Q: The target is a bacterial multi-ubiquitin domain-containing protein: MNDHKITILINQTPYHFEQDTLSPQNFRDAVHAPGEYEVWQILKSPDPEGQLPKDDLQVTSEVLIKSGQHYRVVPPGTFGGTDGV

The starting minibinder is: SKEIKRKYKRKLKENEKAAKILRKYLRKLMGKKSSLVKVEVDADPDDPNTMGLLIRIGKYIFWLDVYDADDIVDDFLDELEEFGVTPEDLIAQ

The predicted pose of the binder on its target:
């Protein structure tokens, strides 16, 4: 089933995948980011200049992707990962 | 290869038609802010299944599959709703 590619936006740029599940490392590899970078799904479009919305989800394991989804790959600490302090 | 190129050209034509329809709709919607509207076909020339519209309206960006260009406005409005955006939000930016 290699004829069904999925297109997502990573850091506002479209990327095309032959697979429908991606690991966090797959996202980092797509944008050539170091292994410490965090992967986040953006569920509310489209305020890139705002604070991290509470609806965004950190991607820490394999996720099922769907065309038109938005993701960010960012340095650690960019989004509030220590909010529970 | 030759069959893939023919399928690609057909899909490209459908996507270009969709882009024209959507661009016209969005420019009318945006009125004085119509310069913010950019609709382009995002395509891999070797794989027609990786084709769709990259839609930018100022700070808003979307990627949308095209299956029937005549449905593109309705499909776009559904995409807006999916992300919690109204047409009024686009105008107000």
């Amino acid at each position: 089933m290699n004829d069904h590619k999925i297109t997502i936006l990573i850091n506002q740029t479209p990327y095309h995948f032959e697979q429908d599940t991606l690991s966090p490392q797959n996202f980092r590899d797509a944008v050539h980011a170091p292994g410490e970078y965090e992967v986040w799904q953006i569920l509310k479009s489209p305020d890139p200049e705002g604070q991290l919305p509470k609806d965004d989800l950190q991607v820490t394991s394999e996720v099922l992707i769907k065309s038109g989804q938005h993701y960010r790959v960012v340095p650690p600490g960019t989004f509030g990962g220590t909010d529970g302090v | 290869s030759k069959e893939i190129k023919r399928k690609y050209k057909r899909k490209l034509k459908e996507n270009e038609k969709a882009a024209k329809i959507l661009r016209k709709y969005l420019r009318k919607l945006m009125g004085k802010k119509s310069s913010l509207v950019k609709v382009e076909v995002d395509a891999d020339p070797d794989d027609p299944n990786t084709m769709g519209l990259l839609i930018r309206i100022g700070k808003y960006i979307f990627w949308l599959d095209v299956y029937d260009a005549d449905d593109i406005v309705d499909d776009f409005l559904d995409e807006l709703e999916e992300f919690g955006v109204t047409p009024e939000d686009l105008i107000a930016q």

A: All structures and binding effects discussed here are computed predictions, not measurements.

Q: In round one, does mutating binder Phe83 to Ser make the association less stable?

A: Yes, far less stable, by prediction. From the second helix, Phe83 rests against target Leu43, Lys44, Ser45 and His70. Serine is probably too small to cover that patch, and no reliable complex emerges. The starting sequence remains the working design, the baseline for each round until something improves on it.

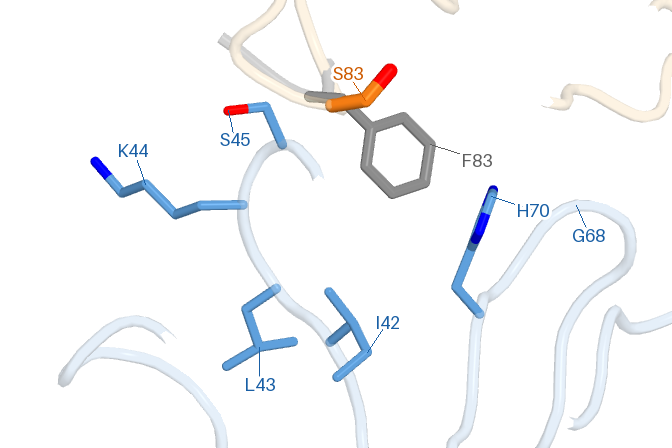
Binder Phe83 to Ser near target Leu43, Lys44, Ser45 and His70, with the old side chain gray, the new one orange and target residues blue. Each close-up shows one of several predicted models, with close polar atoms joined by dashes; the text follows the consensus of the predictions, so the two can differ.

Q: Can I order Phe62 to Met without worrying about losing binding?

A: No, predicted binding drops sharply. Phe62, in the third strand, only grazes target Leu9, Ser45 and His70, yet methionine leaves the binder's placement uncertain. The rigid ring may support the strand's shape.

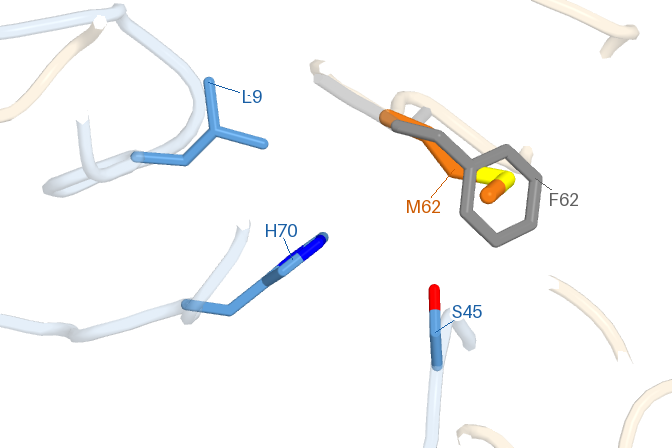
Phe62 to Met, overlaid on the earlier pose, with target Leu9, Ser45 and His70.

Q: Classify the effect of Phe83 to Asp on binding.

A: Greatly decreased, in the prediction. Again no dependable complex forms. Like serine, aspartate lacks the broad nonpolar face that meets target Leu43 and His70, and burying its charge could add a cost.

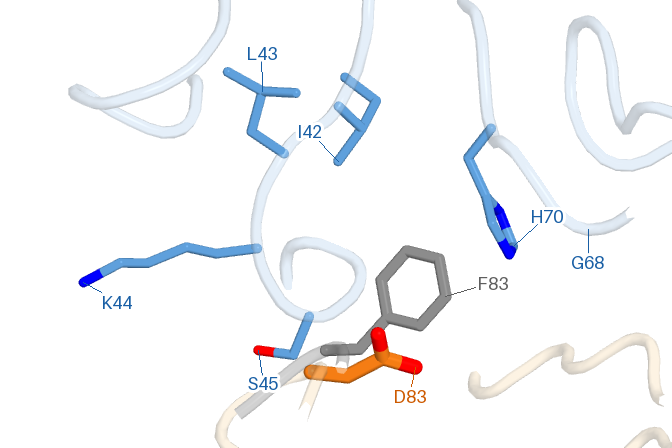
Phe83 to Asp beside target Leu43, Lys44, Ser45 and His70.

Q: How does Leu54 to Tyr change affinity?

A: It probably lowers it a great deal. Both side chains reach target Pro14 from the second strand, but with tyrosine the binder shifts. Its Tyr60 loses target Pro46 and its Phe83 loses Ser45, suggesting that the extra bulk disturbs packing elsewhere.

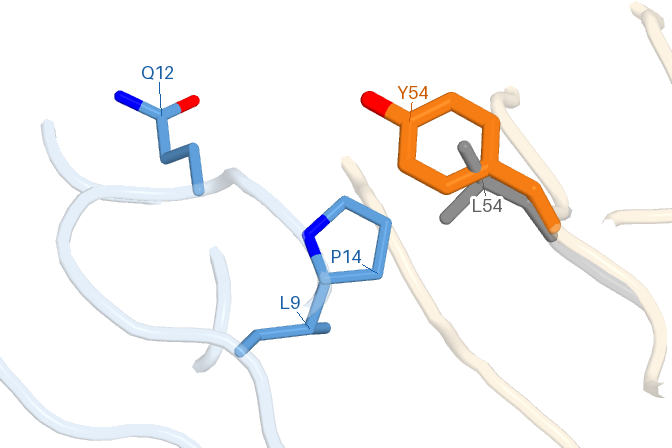
Leu54 to Tyr with target Leu9, Gln12 and Pro14.

Q: Explain what Asp44 to Leu does to binding.

A: It is predicted to impair it severely. This loop aspartate has no consistent target contact, so lost contacts don't explain why the complex becomes uncertain. The loop may need a polar residue here.

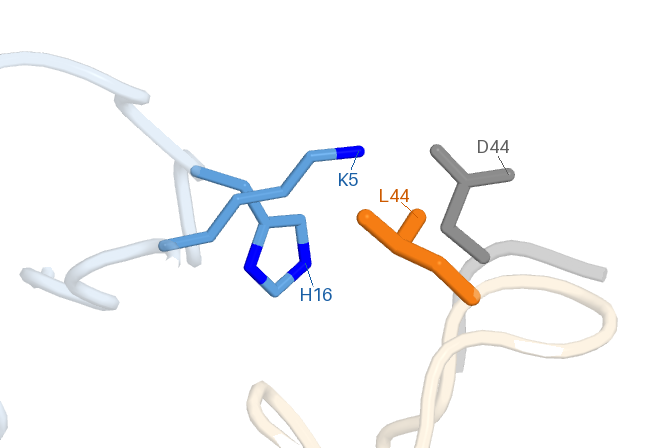
Asp44 to Leu near target Lys5 and His16.

Q: Does Phe62 to Leu make the association less stable?

A: Yes, the modelled association weakens, though less than with methionine. Leucine still brushes target Leu9 and His70, but the neighbouring binder residues suffer: Tyr60 loses target Ser45, and Ile61 loses Leu9. A new salt bridge from binder Lys59 to target Glu49 and a contact from Phe83 to target Pro46 don't compensate. This fits the ring holding its neighbours in place.

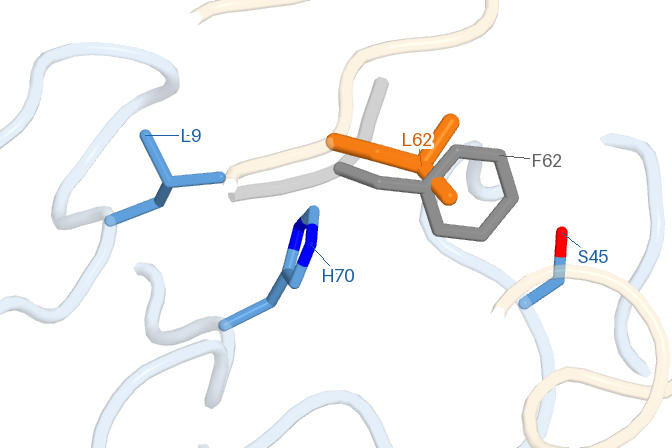
Phe62 to Leu with target Leu9, Ser45 and His70.

Q: Can I order Val85 to Ala and expect to keep binding?

A: No, expect a large drop. The loop valine lightly touches target Ser45 and Pro46. Alanine makes no lasting contact and the binder moves, so valine may help seat this edge of the interface.

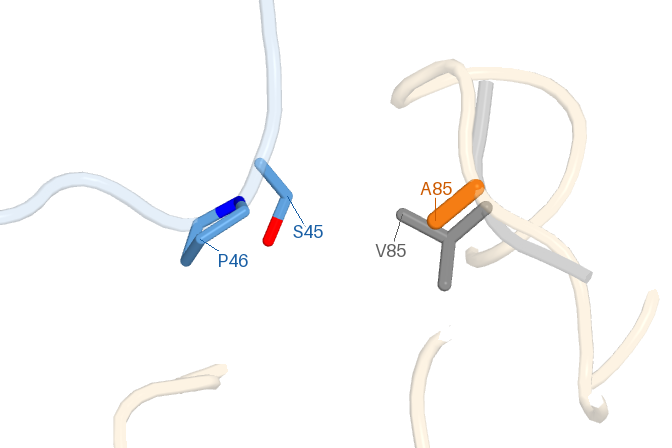
Val85 to Ala beside target Ser45 and Pro46.

Q: How would you classify the effect of Tyr60 to Gln?

A: As a large predicted decrease. Tyr60, in the third strand, lies against target Ser45 and Pro46, and glutamine yields no trustworthy pose. Aromatic rings pack well against proline, which a flexible amide probably cannot match.

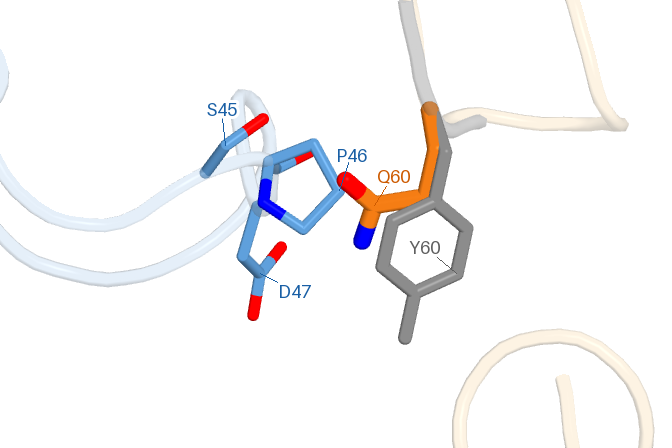
Tyr60 to Gln, overlaid on the earlier pose, with target Ser45, Pro46 and Asp47.

Q: How do Leu54 to Met, Tyr60 to Leu, Ile61 to Phe and Phe62 to Ile together change affinity?

A: They probably lower it sharply, and the pose becomes unreliable. Besides changing three positions already discussed, they replace Ile61, which packs against target Leu9 and Gln12 and makes a backbone hydrogen bond to His70. All the new residues are hydrophobic, so shape seems to matter, but no single mutation can be blamed.

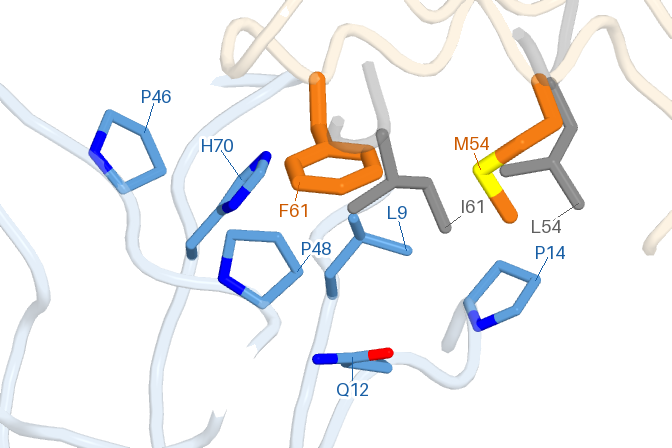
Ile61 to Phe and Leu54 to Met with target Leu9, Gln12, Pro14 and His70.

Q: Explain what Lys59 to Arg, Phe62 to Val, Asp65 to Ile and Glu79 to Tyr do together.

A: They badly impair predicted binding, leaving no convincing complex. The original residues touch the target only lightly: Lys59 at Pro46 and Pro48, Asp65 at Ser67, helical Glu79 at Gly68, and Phe62 as before. Losing the ring at 62 is a plausible cause, though it isn't isolated here.

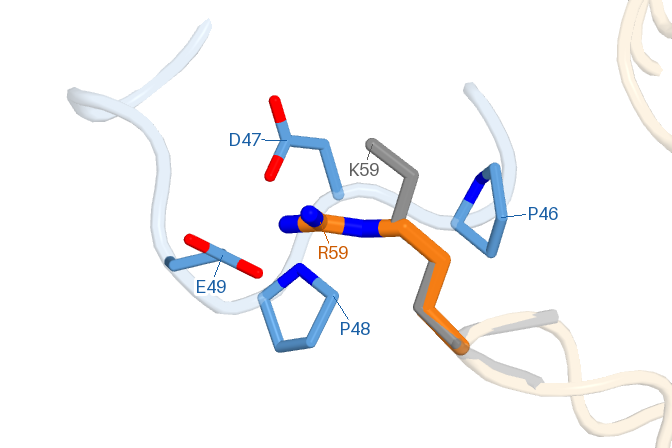
Lys59 to Arg, overlaid on the earlier pose, with target Pro46, Asp47, Pro48 and Glu49.

Q: Do Asn49 to Asp, Thr50 to Asn, Lys59 to Asn and Trp63 to Tyr make the association less stable?

A: No, computed stability is about the same. Asp49 trades a hydrogen bond to target Asp3's backbone for like charges in proximity. Asn50 keeps target His16 but loses Lys5, and Asn59 makes only glancing contacts. In the third strand, Tyr63 keeps target Thr7 and Leu9 and swaps Ser67 for Pro14, which binder Leu54 leaves. Another aromatic seems acceptable at 63, but the set isn't carried forward.

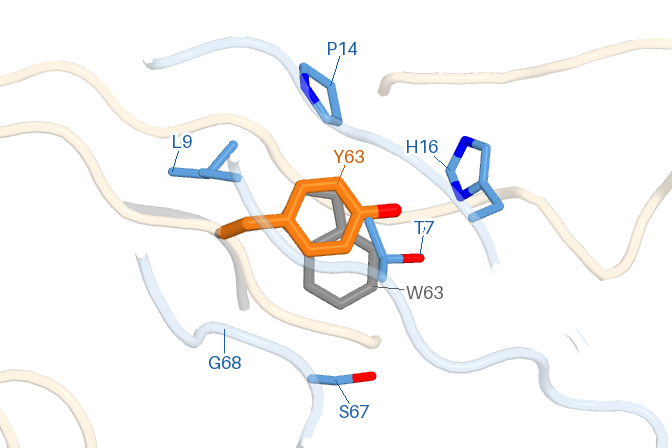
Trp63 to Tyr with target Thr7, Leu9, Pro14 and Ser67.

Q: Can I order Asn49 to Met without risking binding?

A: Yes, binding should improve, according to the prediction. Methionine gives up asparagine's hydrogen bond to target Asp3 and only skims Asp3 and His4. However, binder Asp44 now packs against target Lys5 and His16 and forms a salt bridge with Lys5. The benefit may come from the loop settling differently. Met49 joins the working design.

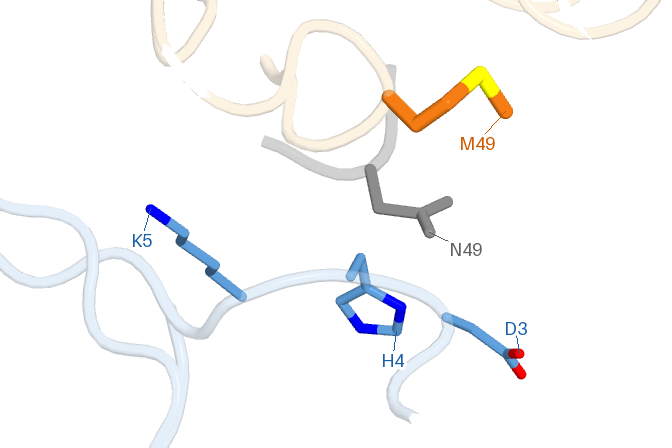
Asn49 to Met beside target Asp3, His4 and Lys5.

Q: Classify the effect of Arg56 to Gln.

A: Predicted binding is greatly decreased. From the second strand, Arg56 just reaches target Gln12, while glutamine has no stable contact. Binder Leu54, Lys59 and Tyr60 lose target Pro14, Pro46 and Ser45 respectively, although Phe62 and Phe83 pick up Pro46. Arginine may help position the sheet.

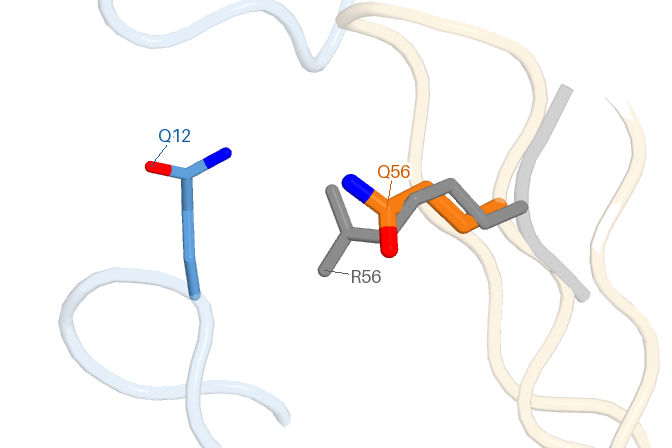
Arg56 to Gln near target Gln12.

Q: How do Lys20 to Arg, Asp42 to Lys, Ala43 to Gly and Asp44 to Glu change affinity?

A: Together they probably raise it. Position 20, in the first helix, stays clear of the target. Lys42, in the first strand, gives up aspartate's contact with target Pro14, and Gly43 grazes His16 as alanine did. Glu44 keeps target His16 but releases Lys5, which now pairs with binder Asp47.

Binder Lys11 gains packing on target His4 and a hydrogen bond to Asp3's backbone. Meanwhile, binder Thr50 loses a hydrogen bond to target Lys5, Leu54 loses Pro14, and Trp63 loses Ser67. A better fit at the target's N-terminus may explain the gain, but no one mutation can take credit. All four enter the working design.

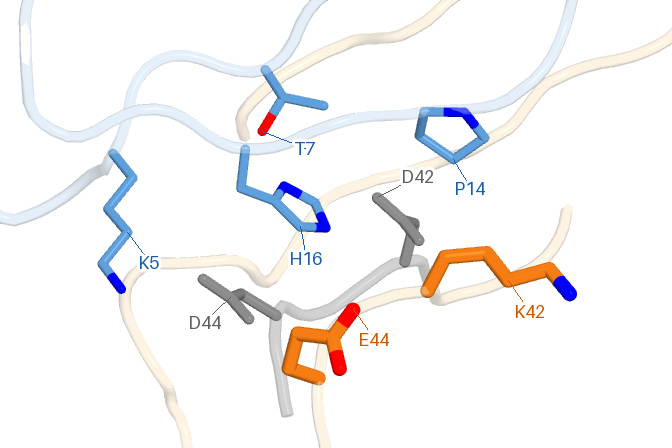
Asp44 to Glu and Asp42 to Lys with target Lys5, Thr7, Pro14 and His16.

Q: Explain what Met49 to Asp does to binding.

A: It leaves predicted binding essentially unchanged. Met49 by now lies along target Asn2 through Lys5, with a backbone-to-backbone hydrogen bond to Lys5. Aspartate keeps all of this except Asn2, while binder Lys11 loses target His4. The backbone may matter more than the side chain at this stage. Met49 stays.

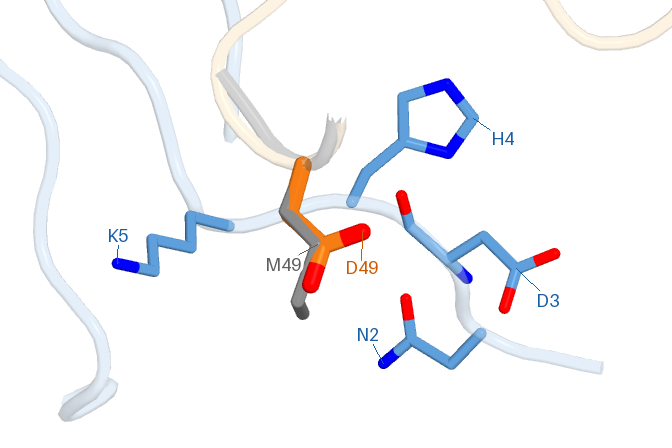
Met49 to Asp with target Asn2, Asp3, His4 and Lys5.

Q: Does Lys7 to Arg make the association less stable?

A: No, modelled stability is about the same. Both residues offer a positive charge from the first helix and scarcely reach target Asp3. Lys7 is kept.

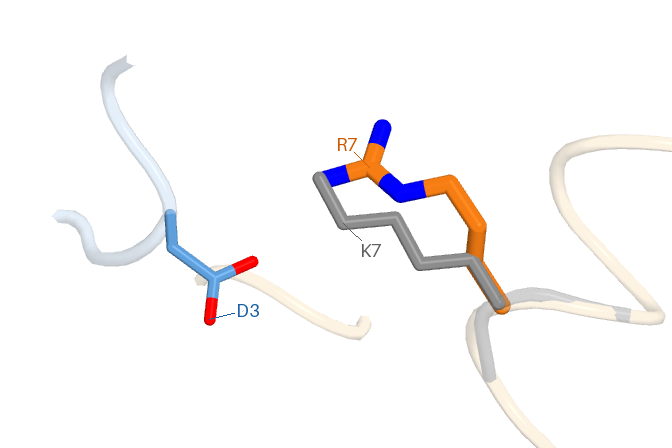
Lys7 to Arg near target Asp3.

Q: Can I safely order Glu44 to Arg, Asp47 to Leu, Ile61 to Met and Phe83 to Gln together?

A: No, binding likely falls steeply, with no credible pose predicted. The set removes the charge that pairs with target Lys5 and replaces side chains packed against His16, Leu9 and His70. Losing Phe83 could suffice, judging by earlier rounds, but the effects can't be separated.

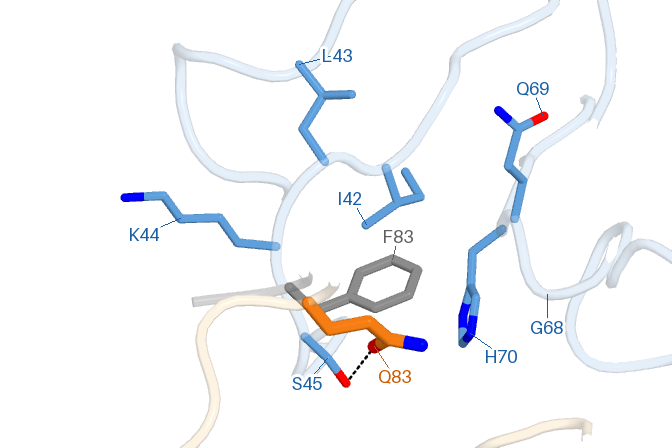
Phe83 to Gln with target Leu43, Lys44, Ser45 and His70.

Q: Which design is best overall?

A: The one carrying Lys20 to Arg, Asp42 to Lys, Ala43 to Gly, Asp44 to Glu and Asn49 to Met. It is predicted to bind far better than the start, with a confidently modelled interface: SKEIKRKYKRKLKENEKAARILRKYLRKLMGKKSSLVKVEVKGEPDDPMTMGLLIRIGKYIFWLDVYDADDIVDDFLDELEEFGVTPEDLIAQ

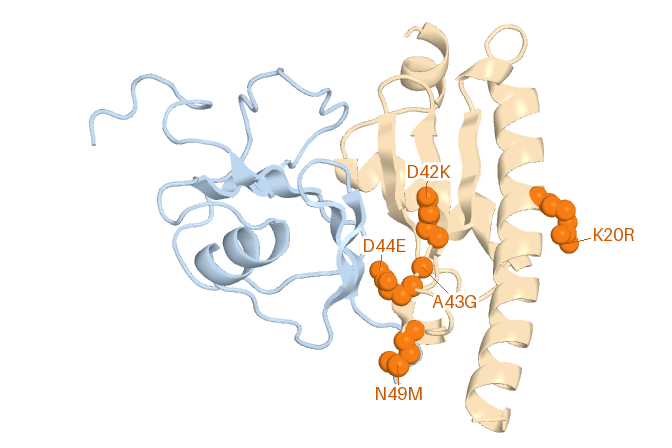
The final complex, with the target pale blue, the binder pale orange and side chains that differ from the start as orange spheres.

Q: What does this target want from a binder?

A: The predictions favor an aromatic-rich third strand. Binder Tyr60 covers target Ser45 and Pro46, Phe62 seems to brace the strand, and Ile61 meets target Leu9 and Gln12 while its backbone bonds to His70. Position 63 suits tryptophan, or possibly tyrosine, over target Thr7, Leu9 and Pro14. Alongside, binder Phe83 covers target Lys44, Ser45 and His70, supported by Val85.

Near the target's N-terminus, they favor polar and backbone pairing: acidic binder Asp47 with target Lys5, the backbone of 49 with Lys5, and Lys11 with Asp3. Binder Asp65, Val66 and Tyr67 gather around target His4, while Glu44 and Thr50 meet His16.

They argue against small polar residues at binder position 83, losing the rings at 60 or 62, tyrosine at 54, leucine at 44, and shortening Arg56 or Val85, however slight those two residues' contacts look.